Q: The target is a fluoroacetyl-CoA-specific thioesterase-like domain-containing protein from Carboxylicivirga.

Target sequence: MTTDCDKKHKGAPPSNYHLSVGSQNERKITVKKEDLATYLKTGQVPFISTAAMIVYMEQCCVALIDPNLPVGYDTVSTEMNVRHLTTAQVGEEIICKAHLKFMEGKKLFFDVAMINGKGESIGLGAHERYIVCHKTFVDEHTV

Starting nanobody, numbered sequentially: QVQLQESGGGLVQAGGSLRLSCAASGNIPSTERYGWYRQAPGKEREFVAAINYFGSTNYADSVKGRFTISRDNAKNTVYLQMNSLKPEDTAVYYCASLRYGYWGQGTQVTVSS

The predicted pose of the binder on its target:
């Protein structure tokens, strides 16, 4: 298996990895039973868990950037910091948003949000991802 | 063994349409990122389109508005709908597994005036 990342691993990587600072993504999500704190056993209330919100926020960031990455490149999560502000119940439609705010070398910094149908913030946060060569990263961390 | 098999290439008149398919088989995660590249004679292989598991896409400027990449996760198949074809779209089109770096054998697309 040959990738551009493998060929360029011994040389300089792309400086911008074909990404555009300022790009944004939105995903409409219907809250599922499997997203609830009661289901995930993260609480006793039948509303979206903070864990599920974090999953959707991370997915929104990945969806924004990874089709633009060069062959063989991938990203891994290095930080997620969120404030959970209000509830969302099963069947409720919500919007998850991601905004690529800044790049520094291999580091990608995002603002993330989850918004309800009234325009209220269900959650707000910041997310950091790190660009890796997929094969090299996996090989180095597999025993 | 991972295998990417393109199909649907052929000869088409300028202004026409063609739909390419890429069937992925073997030990490759369903969450893989796929794309299409093309190579015209005497030129370097160039990016055409990419799609991830969530359906997010990216296109080369030269094909935006004319080409649409899509995927059927249940069939593990990626498609490229090519509309308003031009002679400069003539190339061998390759399907690629963009995270793992597997390439198909390619399918010829020829657009005549």

A: Every structure and outcome here is a computed prediction, and none has been confirmed by experiment.

Q: In the binder's CDR2, N58 lies against target P67 and N68 and hydrogen-bonds to N68. What does N58→D do?

A: It is predicted to weaken binding, so the starting design remains the current lead. No reliable complex emerges. Aspartate keeps the shape but trades a hydrogen-bond donor for a negative charge, which may suit this target loop poorly.

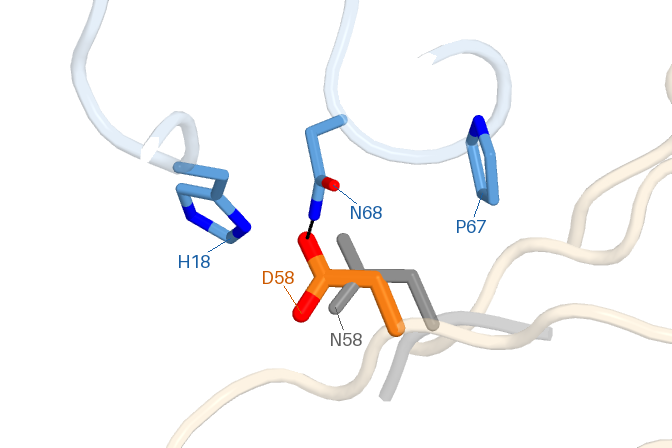
N58→D beside target H18, P67 and N68, with the old side chain gray, the new one orange and target residues blue. Each close-up shows one of several predicted models, with close polar atoms joined by dashes; only those that persist from model to model count as bonds in the text.

Q: What about P29→D + T31→N + E32→D + N52→S? The three CDR1 positions have no consistent target contact, while N52 in CDR2 rests on target D66.

A: Predicted binding is greatly improved, and this becomes the current lead. The new CDR1 residues still make no lasting contact, S52 only grazes target A63, D66 and P67, and binder R33 gains contact with target L69. The loops may settle better, but no single mutation can take the credit.

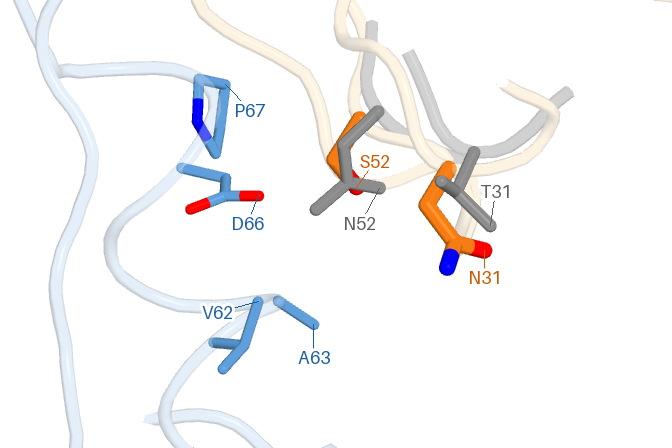
N52→S and T31→N, with target V62, A63, D66 and P67.

Q: R33 in CDR1 hydrogen-bonds to the backbone of target D66, P70 and Y73, and touches D66 and L69. How does R33→P fare?

A: It outperforms in silico and is carried forward. P33 keeps only the D66 contact, but binder N58 gains a hydrogen bond to the target's P67 backbone, and framework W103 meets target V71. A compact, rigid residue may let its neighbors sit closer, offsetting the lost bonds.

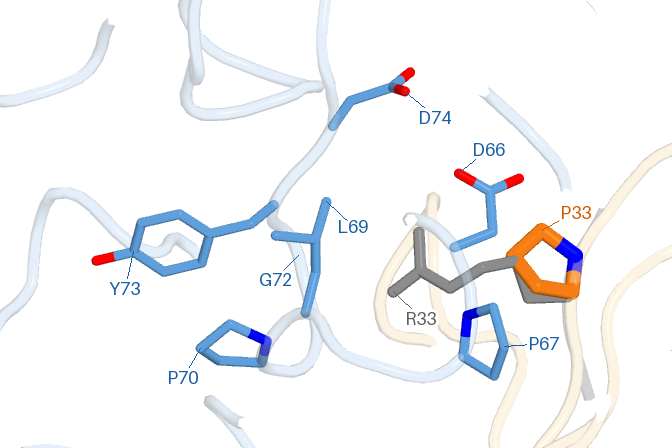
R33→P, with target D66, P70, Y73 and nearby residues.

Q: T57 in CDR2 only brushes target P67. What happens with T57→R?

A: The variant ranks far worse and is dropped. Arginine brushes P67 just as lightly, so the contacts don't explain the loss.

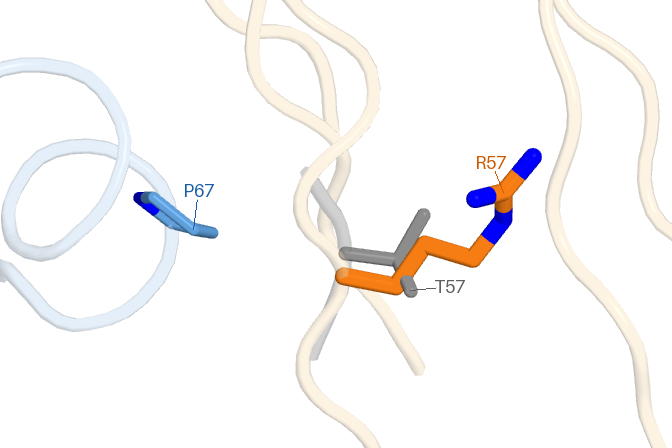
T57→R beside target P67.

Q: And S97→N, where the CDR3 serine makes marginal contact with target V71?

A: It is predicted to be very damaging, with no dependable binding arrangement, and the current lead stays. The larger side chain might disturb CDR3 just before binder L98, which hydrogen-bonds to target G72 backbone to backbone.

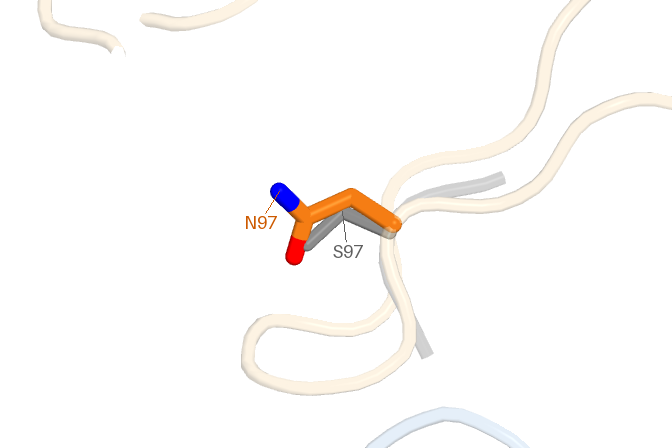
S97→N, with no target residue close enough to draw.

Q: R99 in CDR3 forms salt bridges with target D66 and D74 and lies against D74 and H134. What comes of R99→I?

A: Predicted binding is sharply reduced, so arginine stays. The variant finds no convincing placement. Isoleucine cannot pair with either carboxylate, which probably removes an electrostatic anchor.

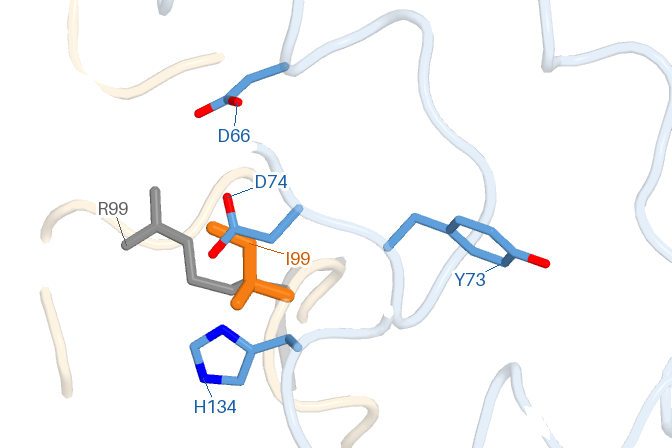
R99→I laid onto the earlier design's pose, with target D66, Y73, D74 and H134.

Q: Binder P33 sits against target D66. How about P33→K?

A: It underperforms badly in silico and is set aside. The modelled complex is uncertain, so a positive charge near D66 is apparently not enough. Lysine has neither proline's rigidity nor the multiple hydrogen-bonding groups of the original arginine.

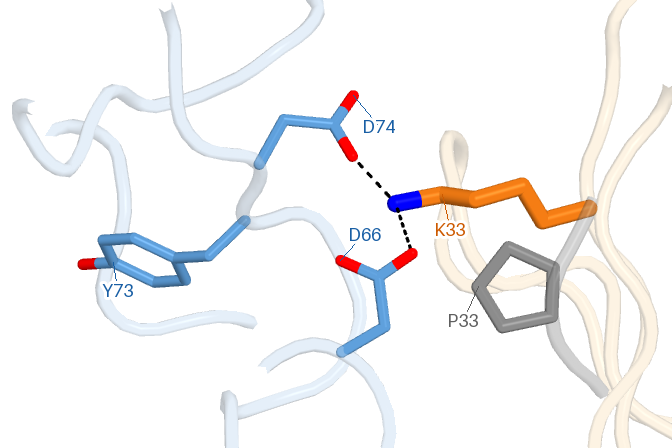
P33→K, with target D66, Y73 and D74.

Q: I51 in CDR2 has only a glancing contact with target P67. What does I51→V change?

A: Predicted binding is essentially unchanged, and the current lead keeps isoleucine. Valine skims P67 in the same way, suggesting the missing carbon matters little to the interface.

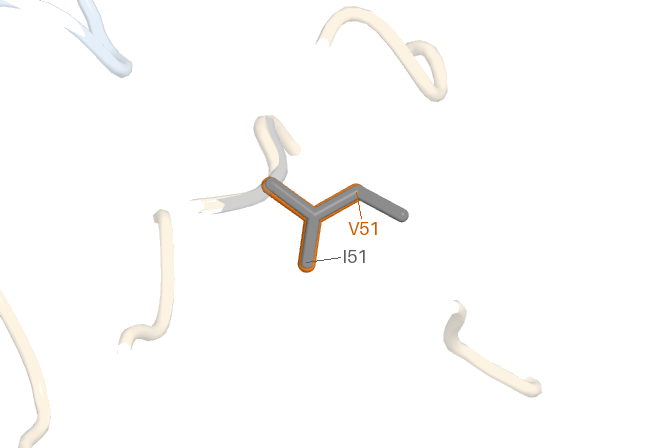
I51→V, with no target residue within drawing range.

Q: Binder N58 now touches target P67 and N68, hydrogen-bonding to N68 and the P67 backbone. What about N58→I?

A: That ranks far worse and is discarded, with no trustworthy complex. Isoleucine's side chain can make neither bond. Together with the aspartate result, this suggests the site favors a neutral amide able to donate hydrogen bonds.

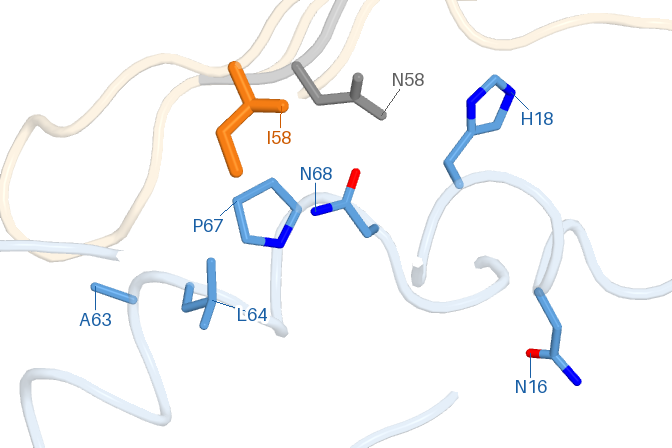
N58→I, with target P67, N68 and surrounding residues.

Q: F54 in CDR2 lies across target R27, Q59, V62 and A63. How does F54→Q do?

A: It is predicted to weaken binding greatly, so phenylalanine remains. No clear binding mode is found. A flexible, polar glutamine probably cannot cover this largely helical patch as a flat hydrophobic ring does.

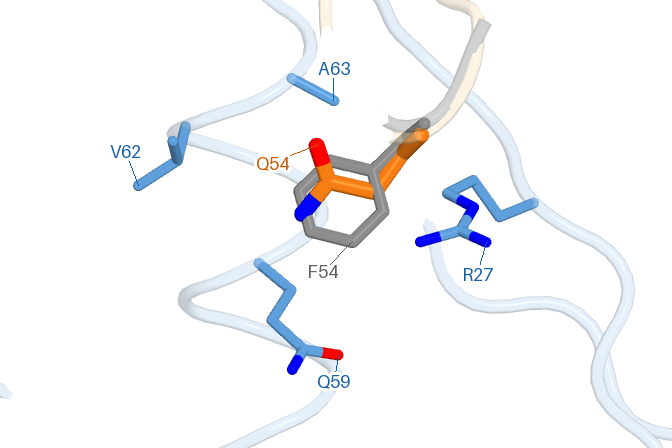
F54→Q, with target R27, Q59, V62 and A63.

Q: G101 in CDR3 just grazes target T3 and V71. What follows from G101→L?

A: The variant ranks worse and is not kept, even though leucine settles against target V71 and G72. The added contact may not repay the loss of glycine's backbone freedom.

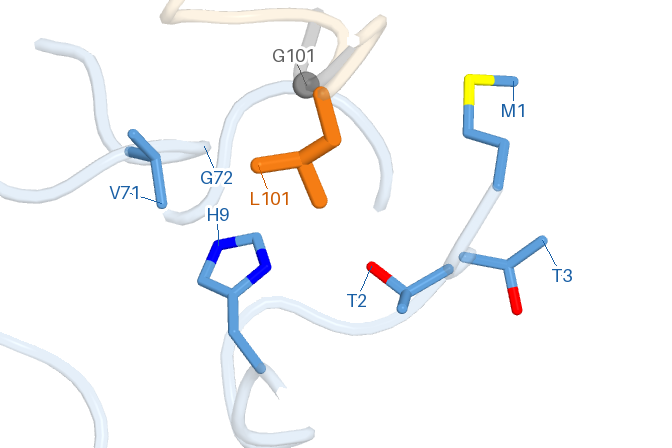
G101→L, with target T3, V71, G72 and nearby residues.

Q: S56 in CDR2 touches target A63 and hydrogen-bonds to its backbone. And S56→T?

A: It is predicted to be advantageous and becomes the current lead. Threonine keeps both interactions and adds no new partner. Its methyl group may steady the hydroxyl or fit more snugly against the helix.

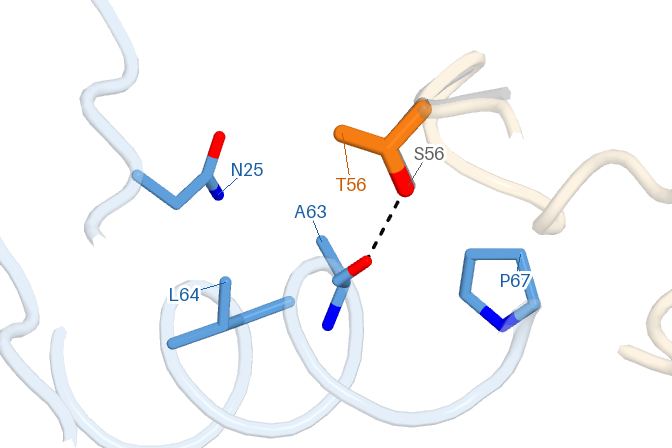
S56→T, with target N25, A63, L64 and P67.

Q: In the current lead, binder F54 contacts target R27, Q59 and A63. What does F54→T give?

A: Predicted binding is much reduced, and the mutation is rejected. The complex cannot be modelled with confidence. Both replacements tried here are smaller and more polar, which points to a need for the ring's broad nonpolar surface.

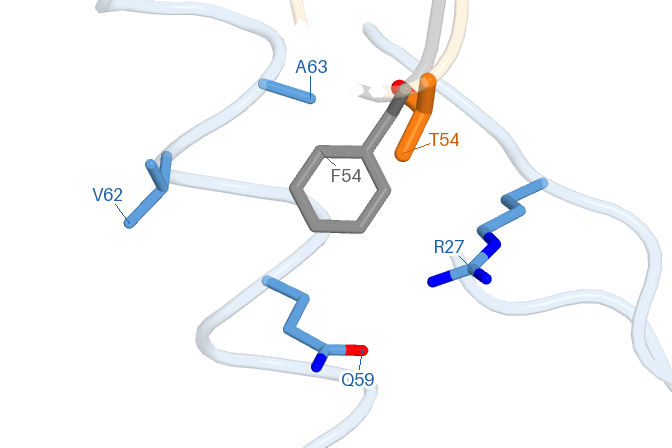
F54→T, with target R27, Q59, V62 and A63.

Q: Binder P33 still rests on target D66. How does P33→Y compare?

A: It underperforms by a wide margin in silico, so proline stays. There is no credible docked arrangement. A bulky ring may crowd the target surface, although size alone can't explain this position, since arginine was accommodated.

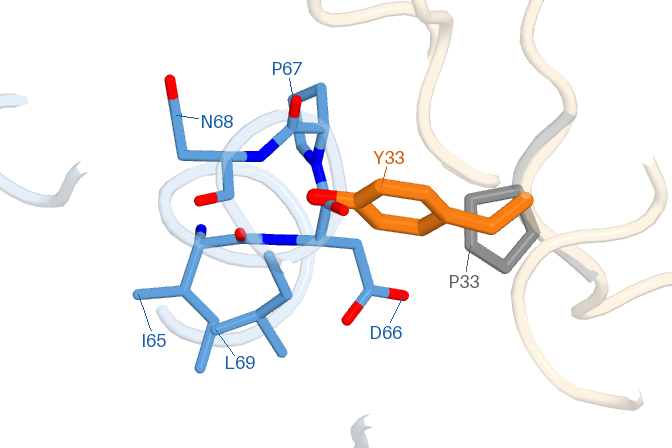
P33→Y laid onto the earlier design's pose, with target I65, D66, P67, N68 and L69.

Q: D32 in CDR1 has no persistent target contact. What about D32→E, which restores the starting residue?

A: It is predicted to strengthen binding and is carried forward. E32 has no persistent contact either, but binder S52 now rests on target P67, while binder R99 loses its contact with target H134. The effect may come indirectly through loop shape, though the contacts don't settle that.

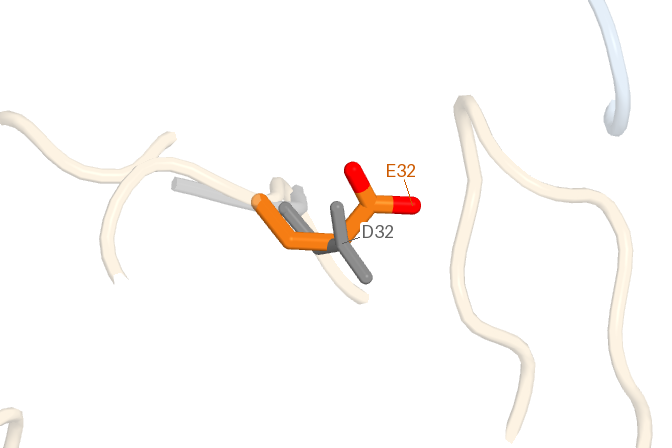
D32→E, with no target residue near enough to show.

Q: Which design is best overall?

A: The current lead, carrying P29→D + T31→N + R33→P + N52→S + S56→T. It ranks far better than the start, and its interface is predicted with confidence.

Final sequence: QVQLQESGGGLVQAGGSLRLSCAASGNIDSNEPYGWYRQAPGKEREFVAAISYFGTTNYADSVKGRFTISRDNAKNTVYLQMNSLKPEDTAVYYCASLRYGYWGQGTQVTVSS

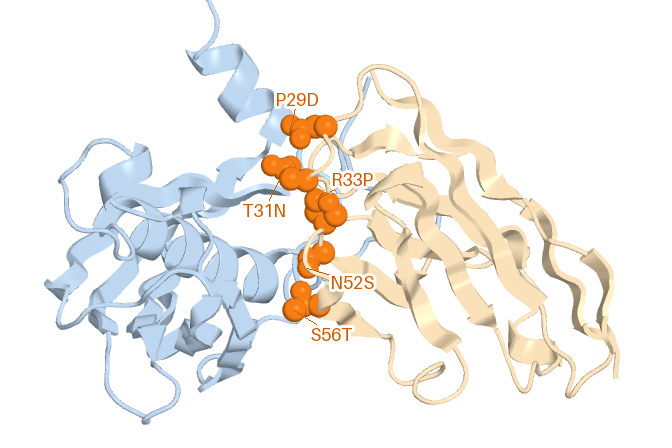
The whole final complex, with the target pale blue, the binder pale orange and side chains that differ from the start as orange spheres.

Q: What does this target want from a binder?

A: The predictions favor arginine at binder position 99 to pair with target D66 and D74, an aromatic ring at 54 over target R27, Q59 and A63, and asparagine at 58 to hydrogen-bond with target P67 and N68. They prefer compact proline at 33 against target D66, and threonine at 56 bonding to the target's A63 backbone.

Other contacts support these, though their individual contributions are untested. Binder A50 and S52 meet target P67, Y37 and W103 meet target V71, L98 bonds to the target's G72 backbone, and Y100 lies on target H134.

The predictions disfavor losing the charge at binder position 99, smaller polar residues at 54, aspartate or isoleucine at 58, and lysine or tyrosine at 33. They also warn against adding bulk at 57, 97 and 101, where each larger side chain tried ranks worse despite how little the original touches the target.